# Changes to a minibinder against sorbitol dehydrogenase

The target was sorbitol dehydrogenase from Eubacteriales.

Target sequence: MKAVVLKTDNQIHYMDAPKPALRHGEVLVQVKACGICGSDIRYLEGENPWSQQTLGYVTQNPDNMILGHEFAGEVVEVKDKKDEYLLGKKVGVIVYNTCKSCEFCRTGRMNLCKNTKHIGHGAGWGEMEFYPGGMAEYCQVWSDHVYPFENSTFEEVSTLDFVAVGLAAVSKIKKVFAEDAVIIGTGPVGLSIIQLLKLKGARRVYCVDILDYAFEVAKEVGADGVFNSTEADVVPEILDRTDGLGAAMVFDTVGTEETQKMALAVCKGEGTVVNLVCNTTKVQYQLKDFSSERSIVSVANASDDLFYDCLKMLEAGRLNVKPLITDVLPLEKALEGFERLMNREETGAIKVILKP

Starting binder sequence: SSFYSMSSPVTIAAQKLIRAGRRARDGGEEESREFERVYREELGRLSPEERARLIQLLRIVAGNNEVARALLRLVEAD

Predicted complex (target, then binder):
Amino acid sequence: MKAVVLKTDNQIHYMDAPKPALRHGEVLVQVKACGICGSDIRYLEGENPWSQQTLGYVTQNPDNMILGHEFAGEVVEVKDKKDEYLLGKKVGVIVYNTCKSCEFCRTGRMNLCKNTKHIGHGAGWGEMEFYPGGMAEYCQVWSDHVYPFENSTFEEVSTLDFVAVGLAAVSKIKKVFAEDAVIIGTGPVGLSIIQLLKLKGARRVYCVDILDYAFEVAKEVGADGVFNSTEADVVPEILDRTDGLGAAMVFDTVGTEETQKMALAVCKGEGTVVNLVCNTTKVQYQLKDFSSERSIVSVANASDDLFYDCLKMLEAGRLNVKPLITDVLPLEKALEGFERLMNREETGAIKVILKP
Amino acid sequence: SSFYSMSSPVTIAAQKLIRAGRRARDGGEEESREFERVYREELGRLSPEERARLIQLLRIVAGNNEVARALLRLVEAD
Repeated sequence: MKAVVLKTDNQIHYMDAPKPALRHGEVLVQVKACGICGSDIRYLEGENPWSQQTLGYVTQNPDNMILGHEFAGEVVEVKDKKDEYLLGKKVGVIVYNTCKSCEFCRTGRMNLCKNTKHIGHGAGWGEMEFYPGGMAEYCQVWSDHVYPFENSTFEEVSTLDFVAVGLAAVSKIKKVFAEDAVIIGTGPVGLSIIQLLKLKGARRVYCVDILDYAFEVAKEVGADGVFNSTEADVVPEILDRTDGLGAAMVFDTVGTEETQKMALAVCKGEGTVVNLVCNTTKVQYQLKDFSSERSIVSVANASDDLFYDCLKMLEAGRLNVKPLITDVLPLEKALEGFERLMNREETGAIKVILKP
Repeated sequence: SSFYSMSSPVTIAAQKLIRAGRRARDGGEEESREFERVYREELGRLSPEERARLIQLLRIVAGNNEVARALLRLVEAD
């Protein structure tokens, strides 16, 4: 089969890989759409976002890693008789599986498991000739991690991997109704958070970025204001629009020292900064930066229930992900897709979908 | 589903440098001074290992981007 494979030179190769052979508990998905994520770019630089989030340190990437963890497709083969009802179904995919035995798994907090296997990350599989990923014609998936759908496109359903992360971030906030929010970063996750906050009854949602290419999309999906932080001091602008107090919730999808400090500066008393970013960035805080009971919390993955909730809302027409999909390319043009995302100010790229 | 950070220090540096470089290409002396400021700041924040990763990412873009090609030459000469 054709696949996009990361080699130990940190370059992607559009090459032949073995078609997956199923094990018990697996189905074969014929991939119909696979998105490119910012973490795929981090794998190309030789970093490992999975190990930082899961283990708390950076590990070396394996050879023959098929990329892609934002995908949907059709079930074309099953291993077990109990799964035969899935044959021919269009499915969304939850791309990680857990140990099922640790405290977090046993208490329904599977997103915190330290012993995971990840499709598209080359992670937790032990030694393999090729590591499974969605940037291929076919991918094996656990039969209990495929979610049938009927009314949405494959491209739309492929976005739910990051939309569910947005919902996990918003779910850290006890009270969204009638409160103001700031979202730092207008990438796919930030744009998803706008819609989810509005569905939960947020009063005003403001977005901040150093690039403005996605600001019209941000407004289209419900942003009440957009600010380019290279062109204005955002802190006074936000305070002016939040009764002089700041926002009750601030979402940092960028994860720099500047954005972490900005997040606290626009956060009101008793407010919460939600950090969506796990990287090696160092941030120096003063203890006064947390004055008036300000908090920072983090987000790790999305649990299966949040993915399914997003699928139900998408299928009901309550989520609008079409404006986020700016580019659709054949799988063999994966490198062009990466280039467009690296050059998004010129290309306008938000989400690039690859079609095998 | 969300083990990934949306960005890294290296991807952010690349985006800032390409943006400032494009504006310097299309602008005047003010944009050229801004590029020099951004270049010093972003390269000054990166470790030697992170600079090597920046070079790797710029090579990916340089095939179809004159600004990235020029940046790659500057960073490699530095």

All structures and outcomes below were computed predictions, and none was confirmed by experiment.

## Arg56 and Phe61

Predicted affinity improved greatly with arginine in place of Gln56 and phenylalanine in place of Val61, both in the binder's third helix. Valine had contacted only target Met342, whereas the ring also reached Leu335, Phe338 and Glu339. Arg56 rested against target Asn10 without glutamine's hydrogen bond to its backbone. Fuller coverage of a mostly hydrophobic patch was the likelier cause, though the changes were not separated. This mutant became the current lead.

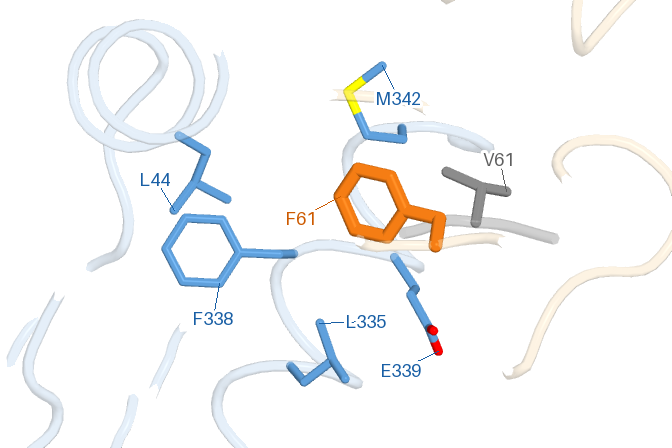
Phenylalanine (orange) in place of Val61 (gray), with target Leu335, Phe338 and Met342 in blue. Here and below, any dashes link polar atoms that lie close in one sampled model; only those that persist from model to model count as bonds in the text.

## Glu15 and Val61

Versus the current lead, the mutant with glutamate in place of Gln15 and valine in place of Phe61 was predicted to be the weaker binder. Glu15, in the first helix, met target Leu211 and formed a salt bridge with Arg344, but valine kept only Met342 of the ring's partners. The new charge pair apparently could not repay the lost packing.

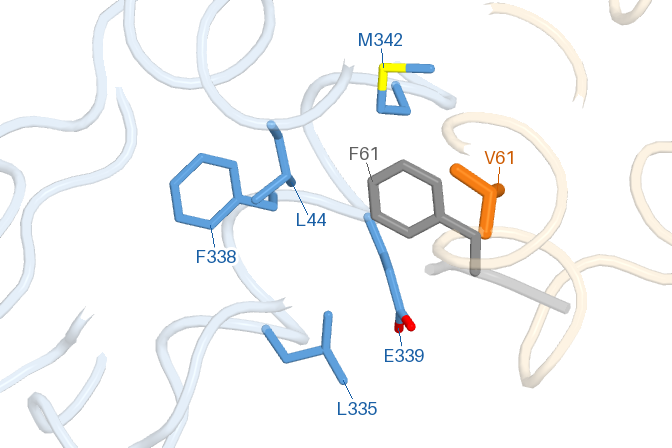
Valine in place of Phe61, with target Leu335, Phe338 and Met342.

## Asn8, Gln9 and Trp16

With asparagine in place of Ser8, glutamine in place of Pro9 and tryptophan in place of Lys16, the binder was expected to bind far less avidly. Ser8, just before the first helix, had hydrogen-bonded to target Glu45, and Pro9 had rested on target Asn279. Serine followed by proline often starts a helix, so local shape may have suffered, but the mutant could not be placed reliably.

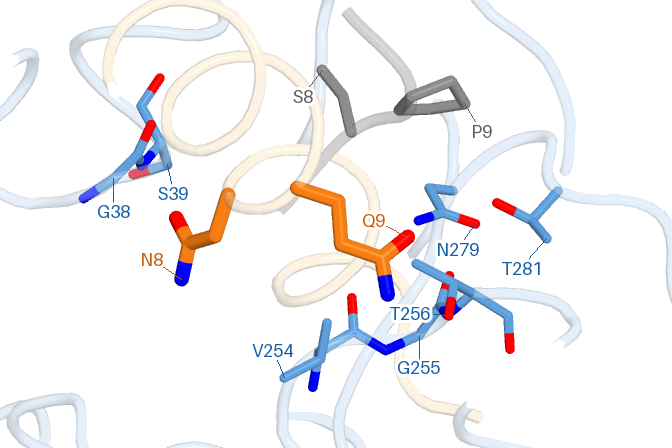
Asparagine and glutamine in place of Ser8 and Pro9, overlaid on the earlier pose with target Ser39 and Asn279.

## Leu35 and Ile61

Computed affinity fell sharply with leucine in place of Phe35 and isoleucine in place of Phe61. Isoleucine retained target Glu339 and Met342 but missed Leu335 and Phe338. Position 35, in the binder's second helix, had no consistent target contact either way, so any effect there may have come through the fold.

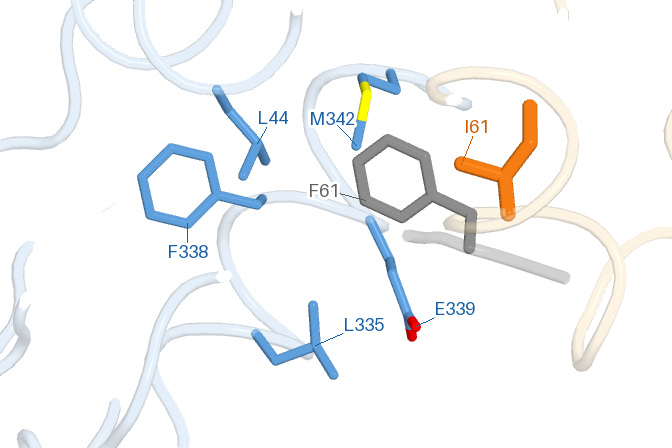
Isoleucine in place of Phe61, with target Leu335, Phe338 and Met342.

## Asp6, Arg16 and His56

The mutant with aspartate in place of Met6, arginine in place of Lys16 and histidine in place of Arg56 was modelled as a stronger binder than the current lead, and replaced it. His56 hydrogen-bonded to the target backbone at Asn10 and Leu44 and lay against Glu45, suggesting that a compact polar ring fitted better than arginine. Asp6 and Arg16 only grazed the target, although either could have contributed.

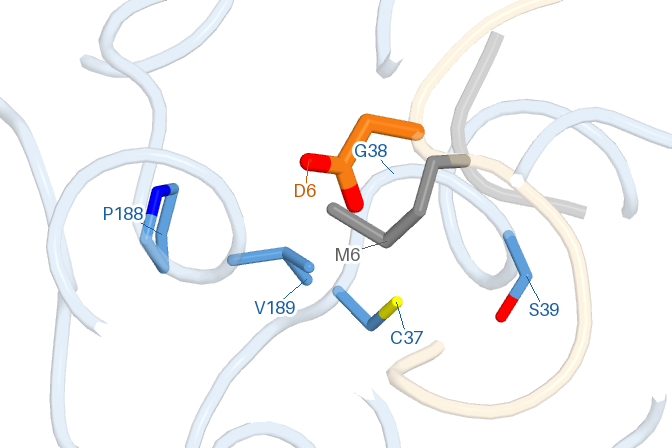
Aspartate in place of Met6, with target Cys37, Gly38 and Ser39.

## Gly2, Ala4 and Glu14

With glycine in place of Ser2, alanine in place of Tyr4 and glutamate in place of Ala14, the binder was predicted to bind less avidly. Its opening loop lost faint contacts at both shortened residues, and Ser1 left target His69. Glu14 reached target Met342 and salt bridges appeared elsewhere, but a looser loop may have outweighed them.

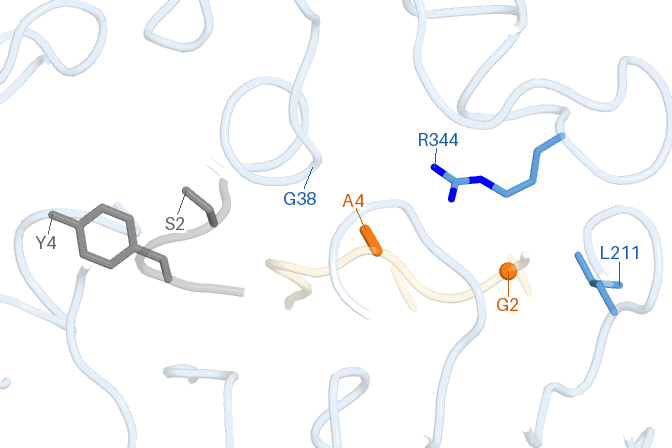
Glycine and alanine in place of Ser2 and Tyr4, with the old binder overlaid on the new pose beside target Gly38, Leu211 and Arg344.

## Glu22 and Asp64

Modelled affinity dropped with glutamate in place of Arg22 and aspartate in place of Asn64. Arg22, in the first helix, had formed a salt bridge with target Glu345, whereas glutamate hydrogen-bonded to Asn343 and sat near Glu346. Asp64, in a binder loop, exchanged a hydrogen bond to target Glu339 for another close pair of negative charges. Repulsion from this acidic surface was a plausible cause.

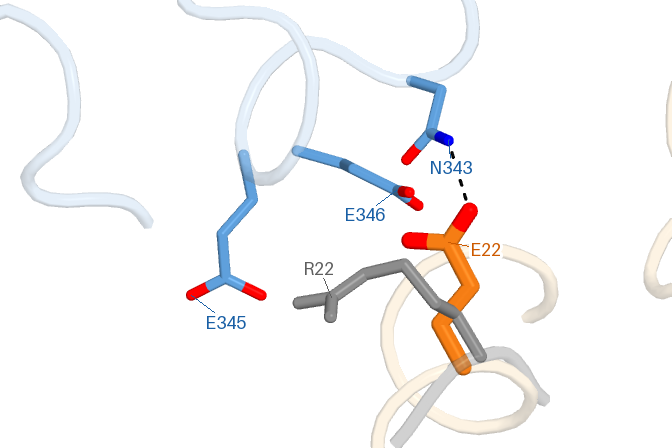
Glutamate in place of Arg22, with target Asn343, Glu345 and Glu346.

## Tyr10 and Lys11

Against the current lead, the mutant with tyrosine in place of Val10 and lysine in place of Thr11 was predicted to be much the weaker binder. The original first-helix residues had sat against target Glu45 and Ile41, respectively. Larger side chains may not have fitted, but no dependable binding arrangement emerged to show this.

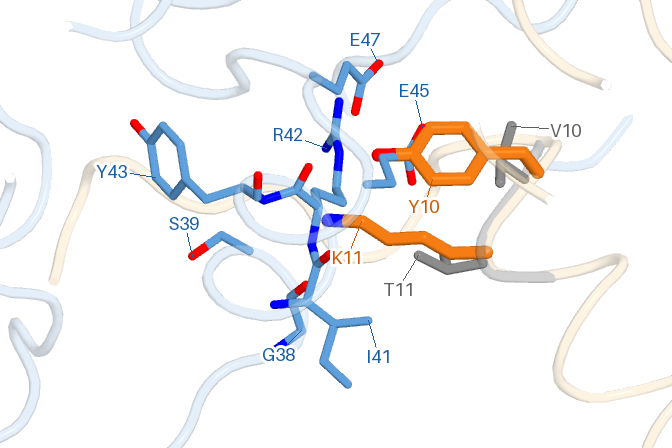
Tyrosine and lysine in place of Val10 and Thr11, overlaid on the earlier pose with target Ile41, Arg42 and Glu45.

## Trp5 and Asn53

With tryptophan in place of Ser5 and asparagine in place of Arg53, less avid binding was expected. In the opening loop, tryptophan traded target Val277 for Cys37, Val189 and Thr253, adding a backbone hydrogen bond with the last. Asn53, in the third helix, still touched target Glu45 but lost the salt bridge. Either that loss or the added bulk could have been responsible.

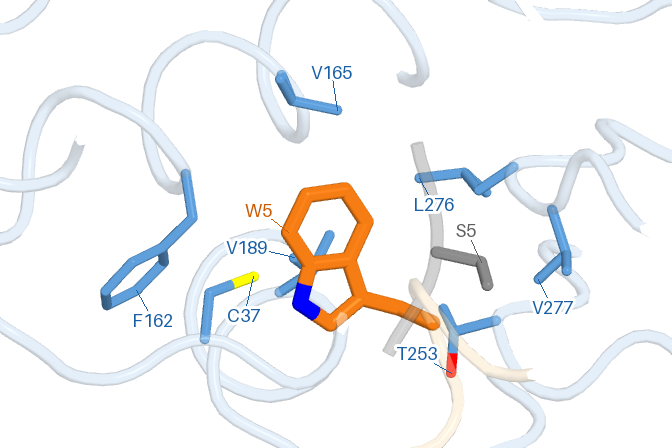
Tryptophan in place of Ser5, with target Cys37, Val189 and Thr253.

## Ile11, Pro53 and Val56

Predicted affinity was greatly reduced with isoleucine in place of Thr11, proline in place of Arg53 and valine in place of His56. The mutant's placement was uncertain, leaving its contacts unknown. However, proline could have distorted the third helix, and valine's side chain could not supply histidine's hydrogen bonds to target Asn10 and Leu44.

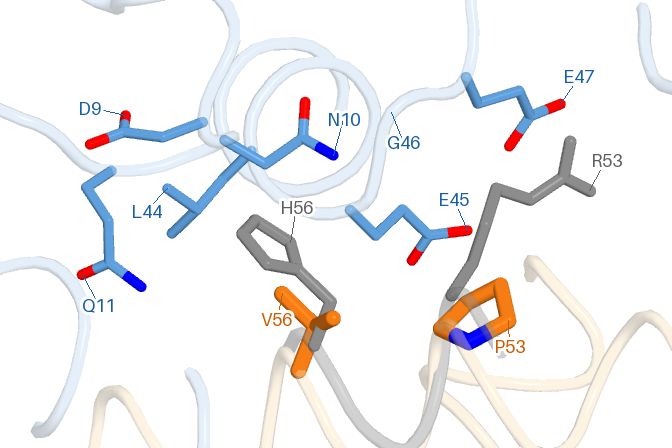
Proline and valine in place of Arg53 and His56, with target Asn10, Leu44 and Glu45.

## Asn16 and Leu18

Versus the current lead, the mutant with asparagine in place of Arg16 and leucine in place of Ile18 was computed to be the stronger binder. Leu18, in the first helix, settled against target Met342, which isoleucine had only brushed, while Asn16 stayed peripheral. Better hydrophobic fit may have helped, as may a new hydrogen bond from binder Thr11 to target Glu45. This mutant became the current lead.

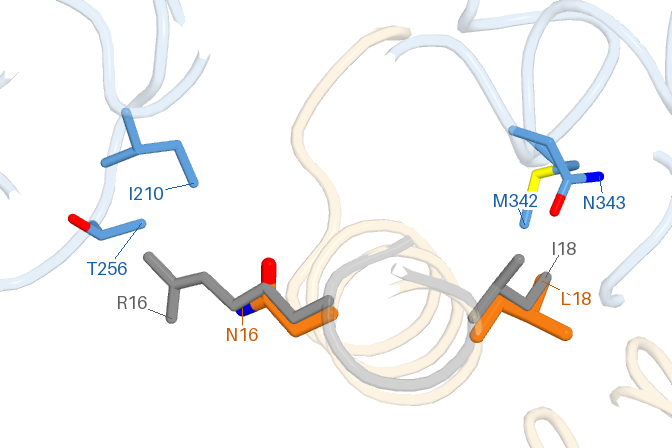
Asparagine and leucine in place of Arg16 and Ile18, with target Ile210 and Met342.

## Glu15 and Val61 in the Leu18 background

With glutamate in place of Gln15 and valine in place of Phe61, the new lead was expected to bind far less avidly. Gln15 had hydrogen-bonded to the backbone of target Leu341 and touched Met342, while glutamate paired with Arg344 instead. Valine again lost target Leu335 and Phe338, consistent with a need for the larger ring.

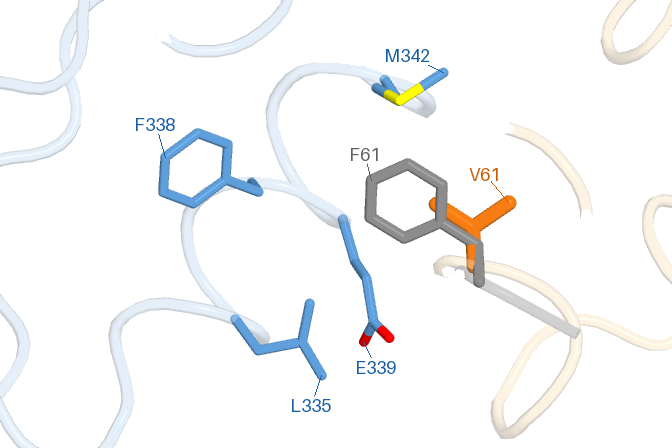
Valine in place of Phe61, with target Leu335, Phe338 and Met342.

## Glu15, Val61 and Asp64

Computed affinity declined with glutamate in place of Gln15, valine in place of Phe61 and aspartate in place of Asn64. Glu15 again paired with target Arg344, and Val61 kept only target Met342. The loss was smaller than without Asp64, which made no lasting contact, so the contacts left that difference unexplained.

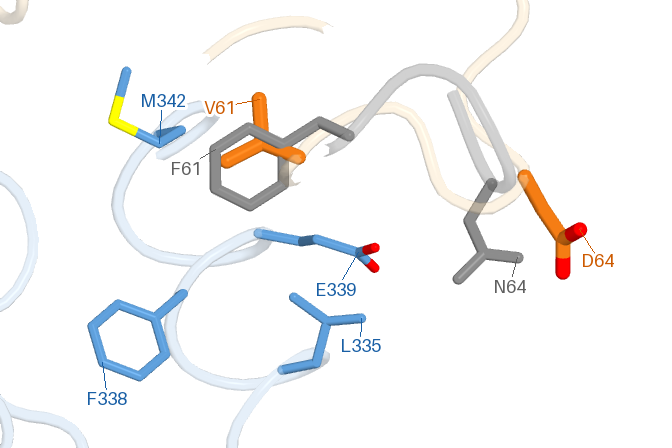
Valine and aspartate in place of Phe61 and Asn64, with target Leu335, Glu339 and Met342.

## Glu15 and Arg16

The mutant with glutamate in place of Gln15 and arginine in place of Asn16 was predicted to bind about as well as the current lead, which was kept. The new residues formed salt bridges with target Arg344 and Glu258, respectively. These perhaps balanced the loss of Gln15's contacts, Leu18's packing against target Met342 and Thr11's hydrogen bond to target Glu45.

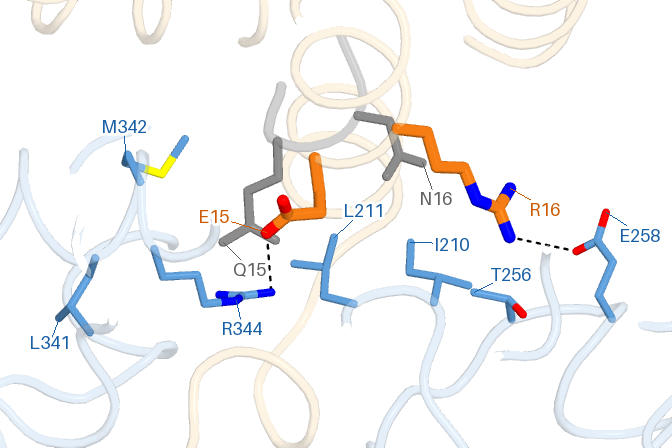
Glutamate and arginine in place of Gln15 and Asn16, with target Glu258 and Arg344.

## His1, Val15 and Lys19

With histidine in place of Ser1, valine in place of Gln15 and lysine in place of Arg19, the binder was modelled as binding less avidly. His1 reached target Tyr96 and Asn301, and Lys19 hydrogen-bonded to the backbone of target Ile210. Valine, however, lost the bond to target Leu341, and binder Leu18 and Phe61 each lost a hydrophobic contact, which may have mattered more.

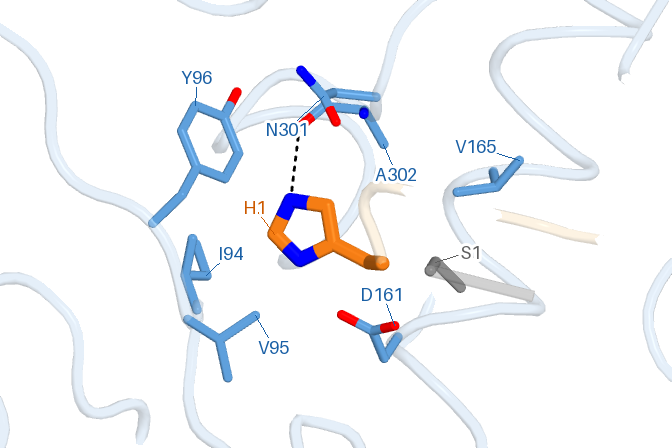
Histidine in place of Ser1, with target Tyr96 and Asn301.

## Asn3, Lys5 and Tyr53

Expected affinity fell steeply with asparagine in place of Phe3, lysine in place of Ser5 and tyrosine in place of Arg53. Asn3 hardly met the target. Lys5 touched target Cys37 but lost serine's backbone hydrogen bond with Ser39, and tyrosine removed a positive charge beside target Glu45 and Glu47. Both could have hurt, though the contacts did not clearly explain so large a drop.

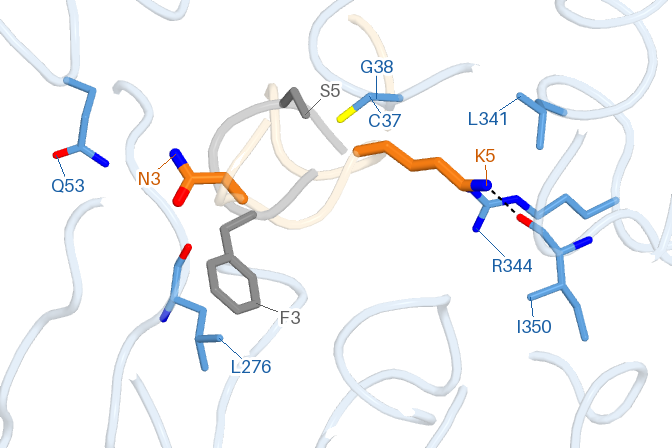
Asparagine and lysine in place of Phe3 and Ser5, with target Cys37, Gln53 and Leu276.

## Gln6 and Asp8

Versus the current lead, the mutant with glutamine in place of Asp6 and aspartate in place of Ser8 was predicted to be the weaker binder. Gln6 preserved the loop's contact with target Gly38. Asp8 still lay against target Arg42 but lost the hydrogen bond to Glu45, and was probably repelled by Glu45 and Glu47.

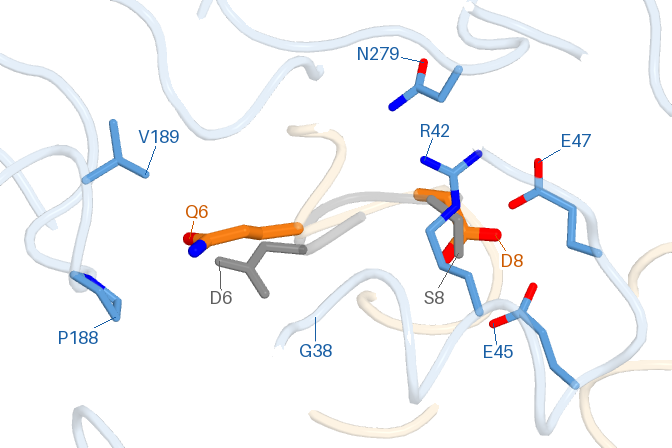
Glutamine and aspartate in place of Asp6 and Ser8, with target Gly38, Arg42, Glu45 and Glu47.

## The final design and what the predictions favored

The best design carried Asp6, Asn16, Leu18, His56 and Phe61, and was predicted to bind far more strongly than the starting binder.

Final binder sequence: SSFYSDSSPVTIAAQNLLRAGRRARDGGEEESREFERVYREELGRLSPEERARLIHLLRIFAGNNEVARALLRLVEAD

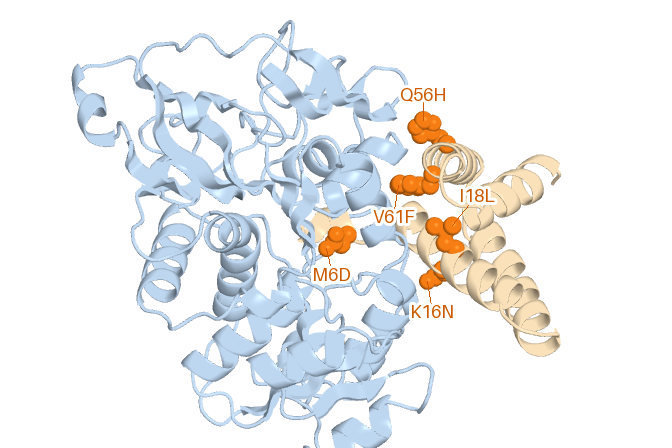
The final complex, with the target pale blue, the binder pale orange and side chains that differ from the start as orange spheres.

Because changes came in groups, preferences at single positions remained inferences. The predictions favored covering the target's Leu335, Phe338 and Met342 patch with an aromatic ring at binder position 61, joined on Met342 by leucine at 18. They also favored hydrogen bonds to the target backbone from histidine at 56 and, less decisively, glutamine at 15.

Around target Glu45, the preferred binder had small residues at 8, 10 and 11 and arginine at 53, while its Arg22 and Arg23 complemented target Glu345. The predictions argued against smaller aliphatic residues at binder position 61, acids at 8 or 22, long or bulky side chains at 5, 10 or 11, and proline at 53. New salt bridges brought no predicted gain when existing packing and hydrogen bonds were lost alongside them.